Researcher: How does an antibody grip a surface crowded with charge? This site on an EF-hand domain-containing protein spans helices and a short loop, with arginines lying among acidic residues.

The target sequence: MPAAWTDKDERMYDHVKDSELDRGRSEDRAEEIAGRTVNKHRREEGRTPNKTTQGTGNPTSSLEDRTKDELYNRAKELDIDGRSKMTKEELIDAIRDRQ

The starting antibody Fv: VH: QITLKESGPTLVKPTQTLTLTCTVSGFSLTEQAVNWIRQPPGKALEWLGVIGVSGIQLYNAAFMSRLTITKDNSKNQVVLTMNNMDPVDTATYYCARDFGAESGEGLDYWGQGTLVTVSS VL: DIQMTQSPSSLSASVGDRVTITCKASQDISKYLAWYQQKPGKAPKLLIYDASNRYTGVPDRFSGSGYGTDFTFTISSLQPEDIATYFCQQDYSASGTFGQGTKLEIK

Computed backbone of the complex, before any changes:
């Protein structure tokens, strides 16, 4: 199990994986789908109501324009663990969470 | 000859519960999963949920509070129950079989669909 | 949610023409895309799975290609019996989403 998942995250993962196996997916495919489902749900819950990152002055709007290498270097400056295994979207999310 | 056929009421009043039955032939519900999908008039198809070979359900999150899918393997029937119907739930409802364990992903056989109208 | 944008929404072609329909995903979905045919008044049929594999019994005039976000469905030589609506579905997530469909007519 990935570190820092809640019991609810683990139950969601197991349920989605079991359902995908029950539909006839391979184990690898079922794990992939289940992991994506949990990670999407965790990102949606991680949003805070007090963040005002919407609108025209949002400094994070430029992050989407940066290359993955530039985002990796920014994540390294912020000492973000696991950065080498992150996608571009995950790096953007992690950088925003530190700033 | 693999077939699926949806049956149930064609007119439902708002707040009522819809019950649709998918009767399958030519395959066993212990071997292939069955999905429910709907298409509102003029809109794209929407996946509602699935019941797998051992009876595990997974539902679209947008509908899961009002959906139940059950099956009876011996009767070759899969049943969709959808509570608290609203006019926006007017759609053609389909059941469809998952392709199978060994080859790939997709819905290889579908029923012809049944139009359910929700109005006062 | 992953949106699937299908083009064109309708088209008209002659018997023997090459027909191309596209599907674009709002994010990378790898190879996990299926194509379906639904003839007027009939149940849908699976034609292509995993972007490029023909389902059993599907004539070889039907083909698919693509990876990631851009996918193409092709009928190499249109036949009269190919009048139908064609739609794609992503299978990348458990809750697969569908394109809006392309209505194909024969002149």
């Amino acid at each position: 199990m990935p570190a820092a998942w809640t019991d609810k995250d683990e139950r969601m993962y197991d349920h989605v994986k079991d359902s995908e196996l029950d539909r006839g997916r391979s184990e690898d495919r079922a794990e992939e789908i289940a992991g994506r489902t949990v990670n999407k749900h965790r990102r949606e819950e991680g949003r805070t109501p007090n963040k005002t990152t919407q609108g025209t002055g949002n400094p994070t709007s430029s992050l989407e324009d940066r290359t993955k290498d530039e985002l990796y270097n920014r994540a390294k400056e912020l000492d973000i663990d696991g950065r080498s295994k992150m996608t571009k979207e995950e790096l953007i999310d992690a950088i925003r969470d530190r700033q | 000859q693999i077939t699926l056929k949806e049956s149930g009421p064609t007119l439902v009043k708002p707040t009522q519960t819809l019950t649709l039955t998918c009767t399958v032939s030519g395959f066993s519900l212990t071997e292939q999963a069955v999905n429910w999908i709907r298409q509102p008039p003029g809109k794209a198809l929407e996946w509602l949920g699935v019941i797998g070979v051992s009876g595990i359900q997974l539902y679209n999150a947008a509908f899961m509070s009002r959906l139940t899918i059950t099956k009876d393997n011996s009767k070759n029937q899969v049943v969709l129950t959808m509570n608290n119907m609203d006019p926006v739930d007017t759609a053609t409802y389909y059941c469809a079989r998952d392709f199978g364990a060994e080859s790939g992903e997709g819905l290889d056989y579908w029923g012809q669909g049944t139009l359910v109208t929700v109005s006062s | 949610d992953i949106q699937m944008t299908q083009s064109p929404s309708s088209l008209s072609a002659s018997v023997g023409d090459r027909v191309t329909i596209t599907c674009k995903a709002s994010q990378d979905i790898s190879k996990y895309l299926a194509w379906y045919q639904q003839k007027p008044g009939k149940a849908p049929k699976l034609l292509i799975y995993d972007a490029s594999n023909r389902y059993t019994g599907v004539p070889d005039r039907f083909s698919g290609s693509g990876y990631g976000t851009d996918f193409t469905f092709t009928i190499s030589s249109l036949q009269p019996e190919d009048i139908a609506t064609y739609f794609c579905q992503q299978d990348y997530s458990a809750s697969g989403t569908f394109g809006q469909g392309t209505k194909l007519e024969i002149k």

Modeller: Arginine offers a charged tip for salt bridges and hydrogen bonds, and a hydrocarbon stem for nonpolar contact, so each one poses a choice. All structures and binding outcomes here come from computation, not measurement. HC and LC mark the antibody's heavy and light chains, numbered sequentially along each chain, and the reference is the best design so far.

Researcher: How does HC Val53→Pro with HC Glu105→Ile compare with the starting design?

Modeller: It probably matches that reference, which stays. In CDR-H2, proline still rests against target Asp22 but gives up valine's backbone hydrogen bonds to it. In CDR-H3, isoleucine keeps contact with target Arg25 while losing glutamate's salt bridges to Arg25 and Arg29. LC Asp91 now pairs with Arg25, which may offset the losses.

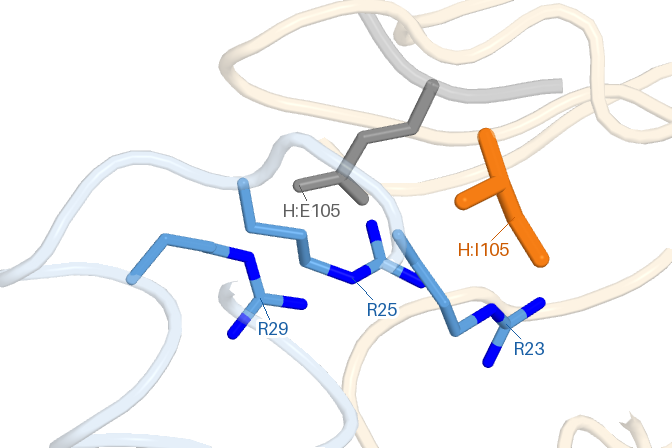
HC Glu105→Ile near target Arg23, Arg25 and Arg29, with the old side chain gray, the new one orange and target residues blue. Dashes in these pictures mark polar contacts in a single prediction; some don't hold up in repeat predictions, and the text doesn't count them.

Researcher: Does the mutant with HC Gly52→Asn and HC Gln57→Ala lose affinity?

Modeller: Yes, predicted affinity falls sharply. HC Gly52 grazes target Asp22, and the HC Gln57 backbone hydrogen-bonds to target His15. The mutant cannot be placed reliably, so there are no new contacts to read. Asparagine may crowd a spot that suits glycine, but neither change is isolated.

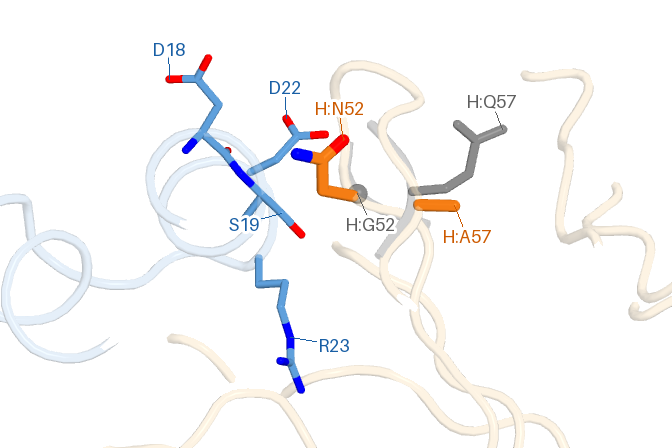
HC Gly52→Asn and Gln57→Ala laid onto the reference pose, near target Asp18, Ser19, Asp22 and Arg23.

Researcher: Does HC Ser54→Arg with HC Ala101→Val outperform the reference?

Modeller: No, they are predicted to perform alike. Arginine replaces serine's side-chain hydrogen bond to target Asp22 with a salt bridge and retains the backbone bond. Valine makes less contact with target Gly24 than alanine does. The new charge pair brings no evident net benefit.

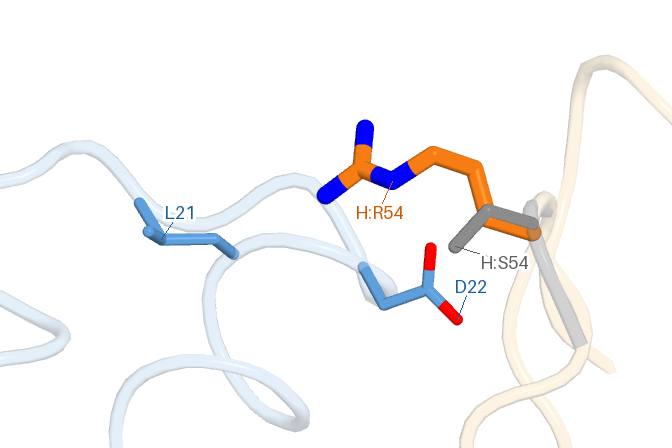
HC Ser54→Arg beside target Leu21 and Asp22.

Researcher: HC Gly100→Ile with HC Glu105→Ile: good or bad for binding?

Modeller: Good, predicted affinity rises, and this becomes the reference. HC Ile100 sits against target Gly24, which glycine hardly reaches. HC Ile105 trades the salt bridges to target Arg25 and Arg29 for packing along Arg23 and Arg25. LC Asp91 takes over from HC Asp98 in pairing with Arg25, while LC Ala94 loses its backbone bond to Arg23. Nonpolar cover with an acid nearby plausibly suits this stretch, though the changes share the credit.

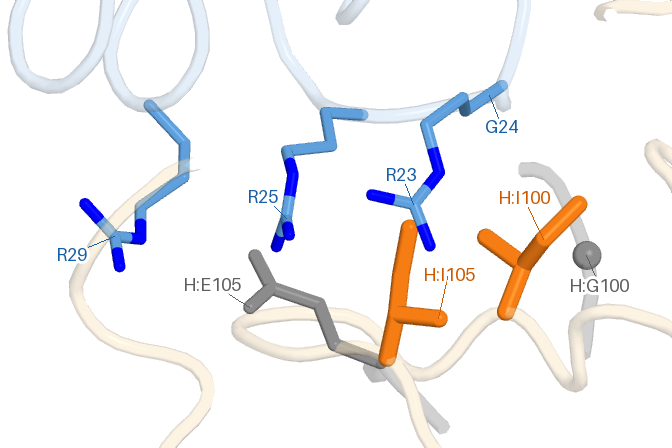
HC Gly100→Ile and Glu105→Ile with target Arg23, Gly24, Arg25 and Arg29.

Researcher: Briefly, what do HC Gln57→Glu and HC Asp98→Ile do to binding?

Modeller: They impair it in the prediction. HC Glu57 keeps the backbone bond to target His15. HC Ile98 touches target Arg23 but cannot replace aspartate's salt bridge. The pose shifts, and Arg23 loses its hydrogen bond with HC Asn35 while regaining the LC Ala94 backbone. Leaving that arginine without its countercharge is the likelier cost.

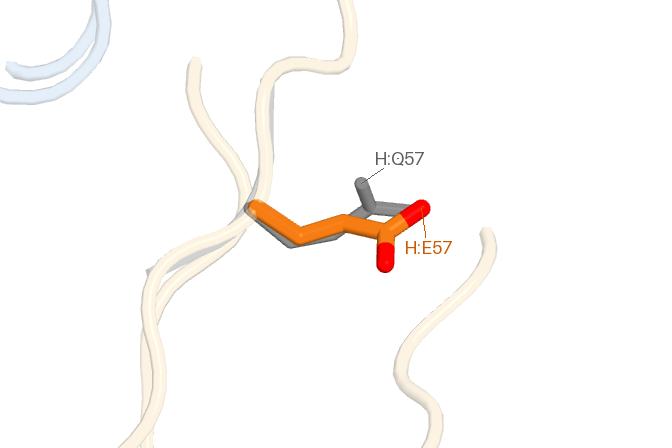
HC Gln57→Glu, with the old binder laid onto the new pose.

Researcher: How do HC Leu58→Glu and HC Ser103→Met fare against the reference?

Modeller: The mutant is predicted to underperform it by far. HC Leu58 lies against target Val16 and Ser19, whereas HC Ser103 only skims target Arg25 and Arg29. No dependable structure emerges for the mutant. Burying a charge beside valine could be costly, although methionine may also contribute.

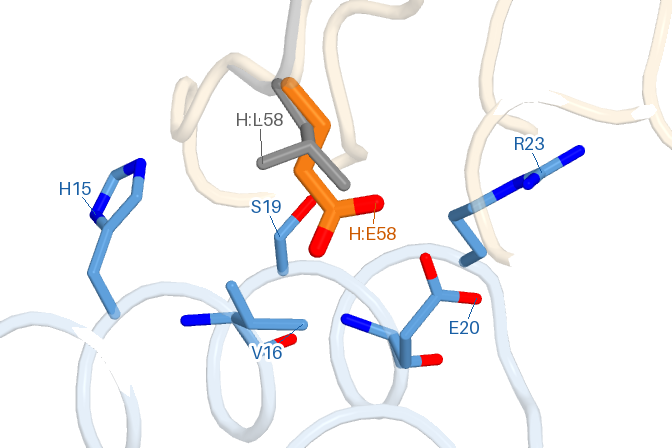
HC Leu58→Glu laid onto the reference pose, near target His15, Val16, Ser19, Glu20 and Arg23.

Researcher: Is affinity lost with HC Ile100→Glu and LC Tyr92→Gln?

Modeller: Yes, modelled affinity is lower. Glutamate still meets target Gly24. Glutamine stays against target Arg36 without tyrosine's hydrogen bond to it, and its side chain bonds to target Arg29 and Glu32. New backbone bonds form to target Arg36 and Thr37, but LC Asp1 approaches the similarly charged target Glu44. Repulsion or reduced nonpolar surface might explain the decline.

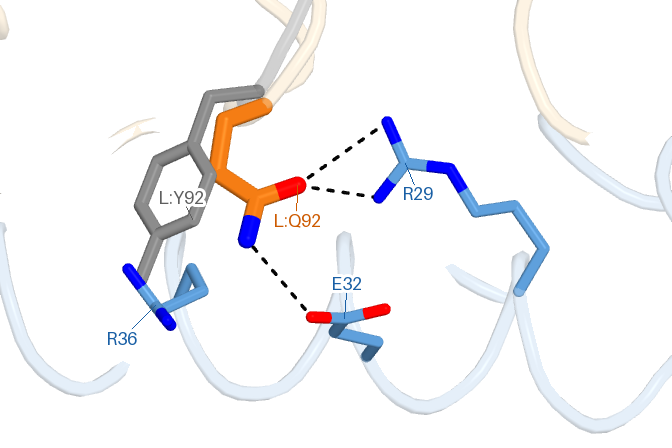
LC Tyr92→Gln near target Arg29, Glu32 and Arg36, with the old binder laid onto the new pose.

Researcher: Does LC Gln27→Arg with LC Tyr32→Leu beat the reference?

Modeller: No, their computed binding is similar. LC Gln27 has no lasting contact, and arginine there comes near the positive target Arg36. Leucine only brushes target Arg29, where tyrosine fits closely. Both look unfavorable, so the contacts do not explain the tolerance.

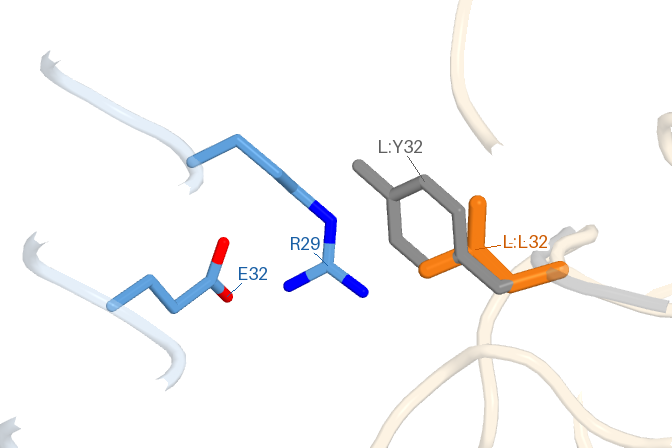
LC Tyr32→Leu beside target Arg29 and Glu32.

Researcher: HC Val53→Pro with HC Ser103→Asp: a good or bad move?

Modeller: A good one: expected affinity rises, and both changes enter the reference. Where serine scarcely engages, HC Asp103 hydrogen-bonds to the backbone and side chain of target Ser26, bonds through its own backbone to Arg25, and leans on Arg29. HC Ile100 also reaches Arg25. Proline again keeps contact with target Asp22 while shedding backbone bonds. An acid plausibly suits this arginine-flanked loop, but its effect is not separated from proline's.

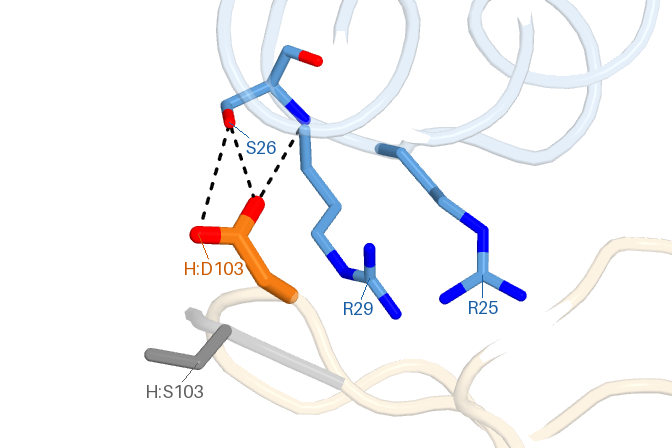
HC Ser103→Asp with target Arg25, Ser26 and Arg29.

Researcher: In short, HC Ser54→Lys plus HC Leu107→Phe, and binding?

Modeller: No appreciable predicted effect, so neither is kept. Lysine exchanges serine's side-chain hydrogen bond for packing against target Asp22, with the backbone bond intact. Phenylalanine just reaches target Arg23, whereas leucine has no regular partner. LC Tyr92 gains a hydrogen bond to target Glu32 without apparent benefit.

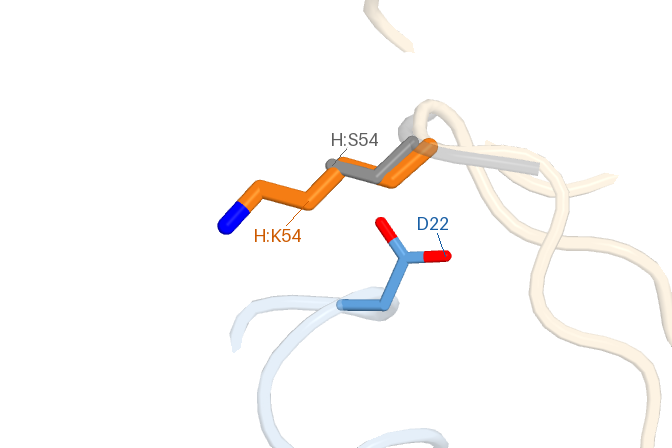
HC Ser54→Lys next to target Asp22.

Researcher: Weigh HC Asp98→Tyr with HC Ile105→Tyr against the reference.

Modeller: It is predicted to fall far short. HC Tyr98 touches and hydrogen-bonds to target Arg23, but the salt bridge is gone, as is the bond from HC Asn35. HC Tyr105 contacts target Arg25 and no longer Arg23. As with isoleucine at HC 98, a neutral residue seems a poor substitute for the acid, though the bulky rings may add strain.

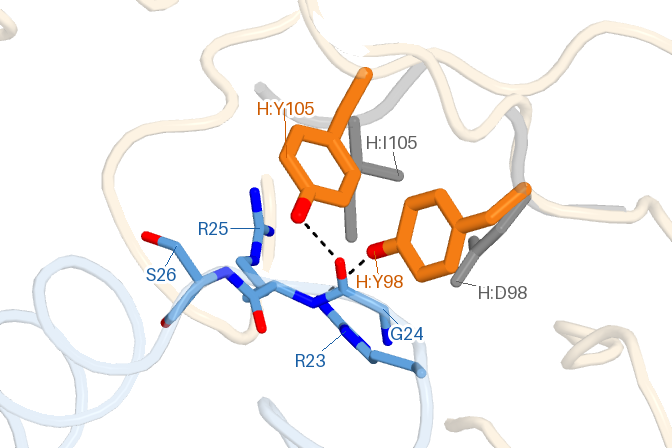
HC Asp98→Tyr and Ile105→Tyr near target Arg23 through Ser26, with the old binder laid onto the new pose.

Researcher: Does HC Ser54→Lys with LC Asn53→Ser cost affinity?

Modeller: No, predicted affinity is preserved, and the reference stands. Lysine again lies against target Asp22, keeping the backbone bond but not serine's side-chain bond. Neither residue at LC 53 engages the target consistently.

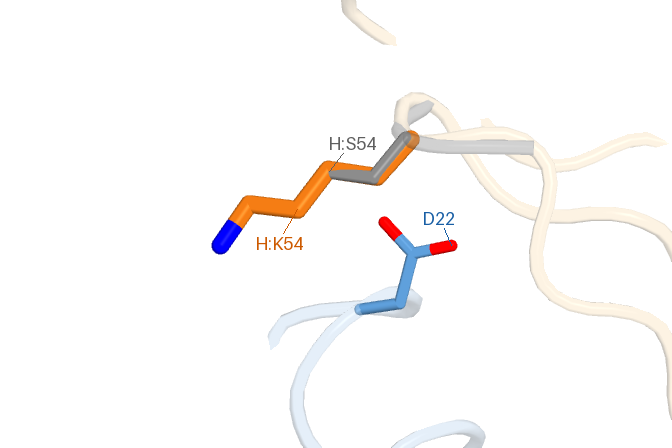
HC Ser54→Lys alongside target Asp22.

Researcher: Does HC Ser54→Lys with HC Ile100→Val outperform the reference?

Modeller: No, they are modelled as about equal. Lysine behaves as before at target Asp22. The shorter valine keeps target Gly24 but loses Arg25, and HC Asp103 loses its hydrogen bonds to Arg25 and Ser26. That cautions against treating those bonds as essential.

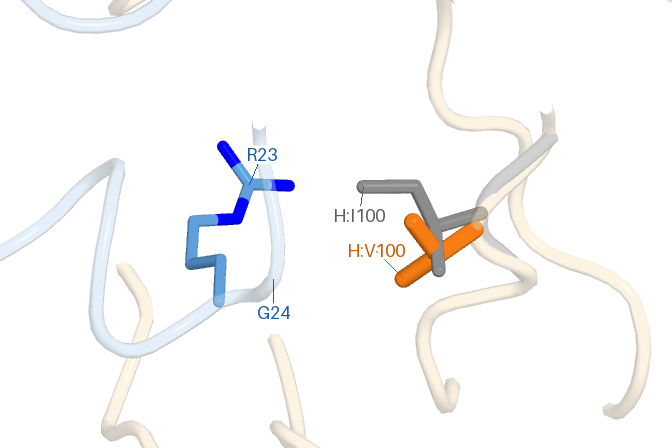
HC Ile100→Val near target Arg23 and Gly24, with the old binder laid onto the new pose.

Researcher: Is HC Ser54→Tyr with HC Ile105→Glu good or bad for binding?

Modeller: Bad; predicted binding drops steeply. Tyrosine meets target Asp22 much as lysine does. Glutamate restores salt bridges to target Arg25 and Arg29 but sacrifices isoleucine's packing along Arg23 and Arg25. The pose moves, and HC Asp103 loses its hydrogen bonds to the loop. Nonpolar contact at HC 105 may matter more than charge pairing, especially with HC Asp103 nearby, though tyrosine could share the blame.

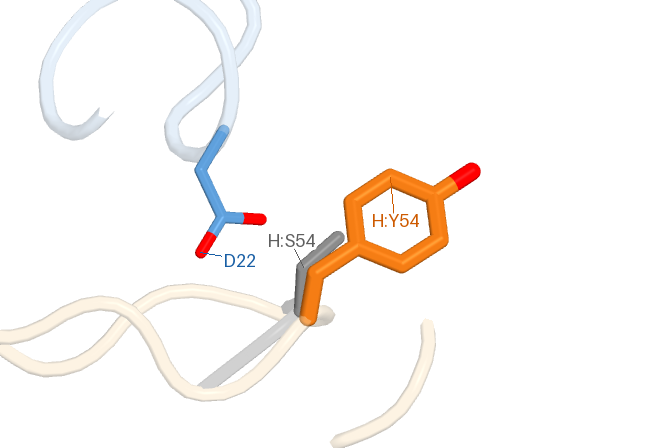
HC Ser54→Tyr near target Asp22, with the old binder laid onto the new pose.

Researcher: Briefly, what is the effect of HC Gly55→Ala and HC Ile100→Pro?

Modeller: Essentially none on computed binding. Alanine, like glycine, only grazes target Asp22. Proline withdraws from target Gly24 and Arg25 and merely brushes Arg23. HC Asn35 loses its bond to Arg23, and HC Asp103 its bond to the target Ser26 backbone. Why these losses cost so little is unclear.

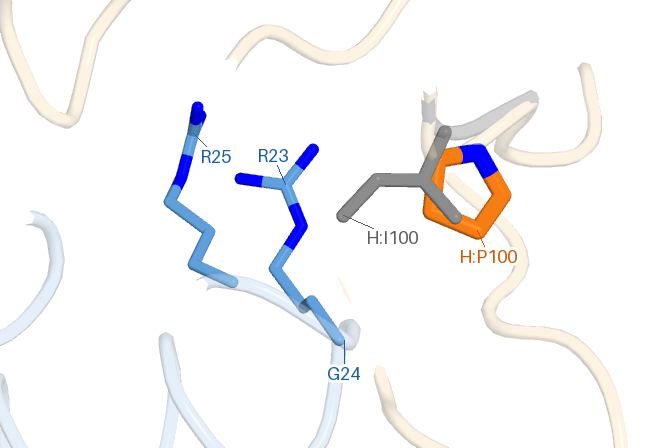
HC Ile100→Pro with target Arg23, Gly24 and Arg25.

Researcher: How does HC Ala33→Tyr with HC Ser54→Thr compare?

Modeller: It is expected to underperform the reference severely. HC Ala33 sits just within reach of target Arg23, and HC Ser54 bonds to target Asp22; the mutant has no trustworthy placement. Since HC 54 accepts lysine and arginine, crowding by HC Tyr33 is a reasonable suspicion, although branched threonine is not cleared.

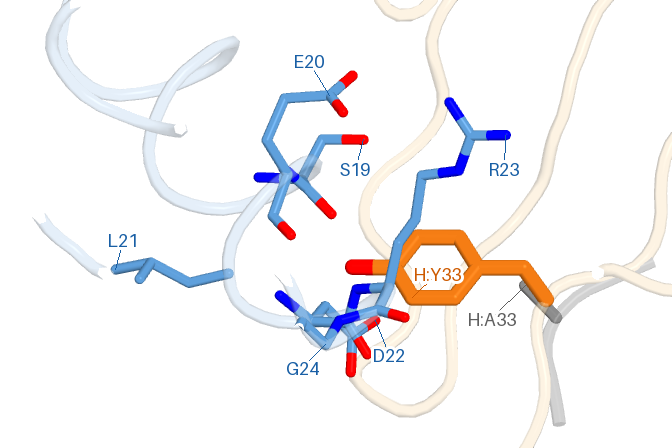
HC Ala33→Tyr laid onto the reference pose, near target Ser19 through Gly24.

Researcher: Does the mutant with HC Ile105→Gln and LC Tyr32→Thr lose affinity?

Modeller: Yes, a loss is predicted. Glutamine touches and hydrogen-bonds to target Arg25 but leaves Arg23, while threonine hardly reaches target Arg29, tyrosine's partner. HC Ile100 loses target Gly24 and HC Asp103 loses part of its hold on the loop. New backbone bonds elsewhere apparently fail to repay the reduced packing.

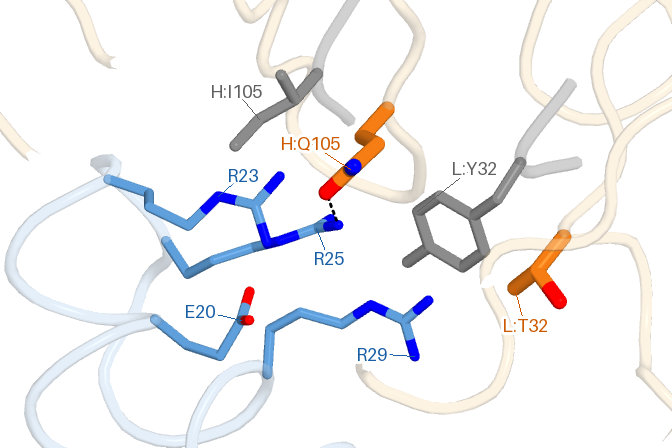
HC Ile105→Gln and LC Tyr32→Thr with target Glu20, Arg23, Arg25 and Arg29.

Researcher: Does HC Ser54→Gly with LC Tyr32→Val outperform the reference?

Modeller: No, it underperforms in the prediction. Glycine retains only the backbone bond to target Asp22, and valine gives up most of tyrosine's contact with target Arg29. HC Ile100 also comes away from target Gly24 and Arg25. Because leucine is tolerated at LC 32, losing the ring is an incomplete explanation; valine's branching or glycine's flexibility may matter.

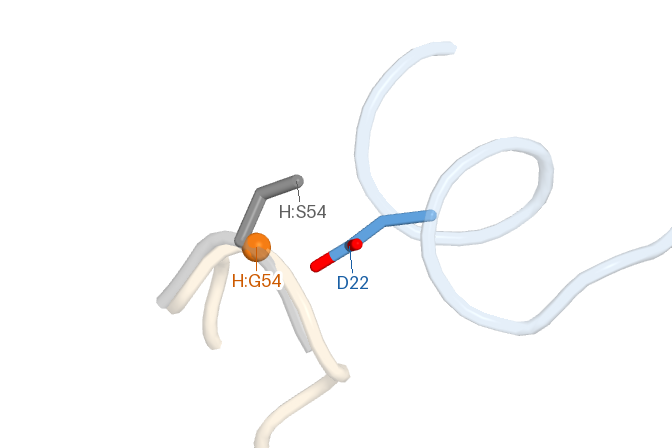
HC Ser54→Gly beside target Asp22.

Researcher: Which design comes out best overall?

Modeller: The one carrying HC Val53→Pro, Gly100→Ile, Ser103→Asp and Glu105→Ile, with the LC unchanged. It is predicted to bind far better than the start, with moderate confidence in its interface.

Its sequence: VH: QITLKESGPTLVKPTQTLTLTCTVSGFSLTEQAVNWIRQPPGKALEWLGVIGPSGIQLYNAAFMSRLTITKDNSKNQVVLTMNNMDPVDTATYYCARDFIAEDGIGLDYWGQGTLVTVSS VL: DIQMTQSPSSLSASVGDRVTITCKASQDISKYLAWYQQKPGKAPKLLIYDASNRYTGVPDRFSGSGYGTDFTFTISSLQPEDIATYFCQQDYSASGTFGQGTKLEIK

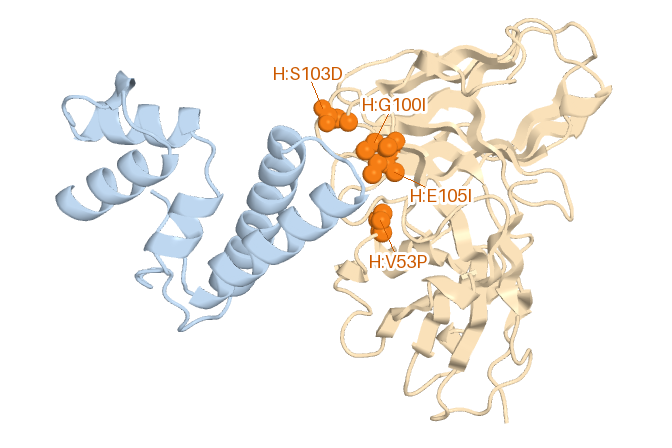
The whole final complex, with the target pale blue, the binder pale orange and side chains that differ from the start as orange spheres.

Researcher: What does this target want from a binder?

Modeller: The predictions favor giving its arginines both an acid and a nonpolar neighbor. HC Asp98 pairs with target Arg23, supported by HC Asn35 and Val50. LC Asp91 pairs with target Arg25, and HC Ile105 lies along both arginines. HC Ile100 and Asp103 cover the target loop, although valine and proline are tolerated at HC 100.

Along the helices, they favor nonpolar HC Pro53, Ile56 and Leu58 against the target stretch from Val16 to Asp22, with LC Tyr32 and Tyr92 against target Arg29 and Arg36. HC 54 accepts serine, lysine or arginine, each with a backbone bond to Asp22.

Because the changes come in pairs, the cautions are inferences. The predictions disfavor removing the acid at HC 98, placing polar or aromatic residues at HC 105, putting glutamate at HC 58, enlarging HC Ala33 or Gly52, and using short branched residues at LC 32. An added salt bridge is no assurance of better predicted binding, particularly when it displaces close packing.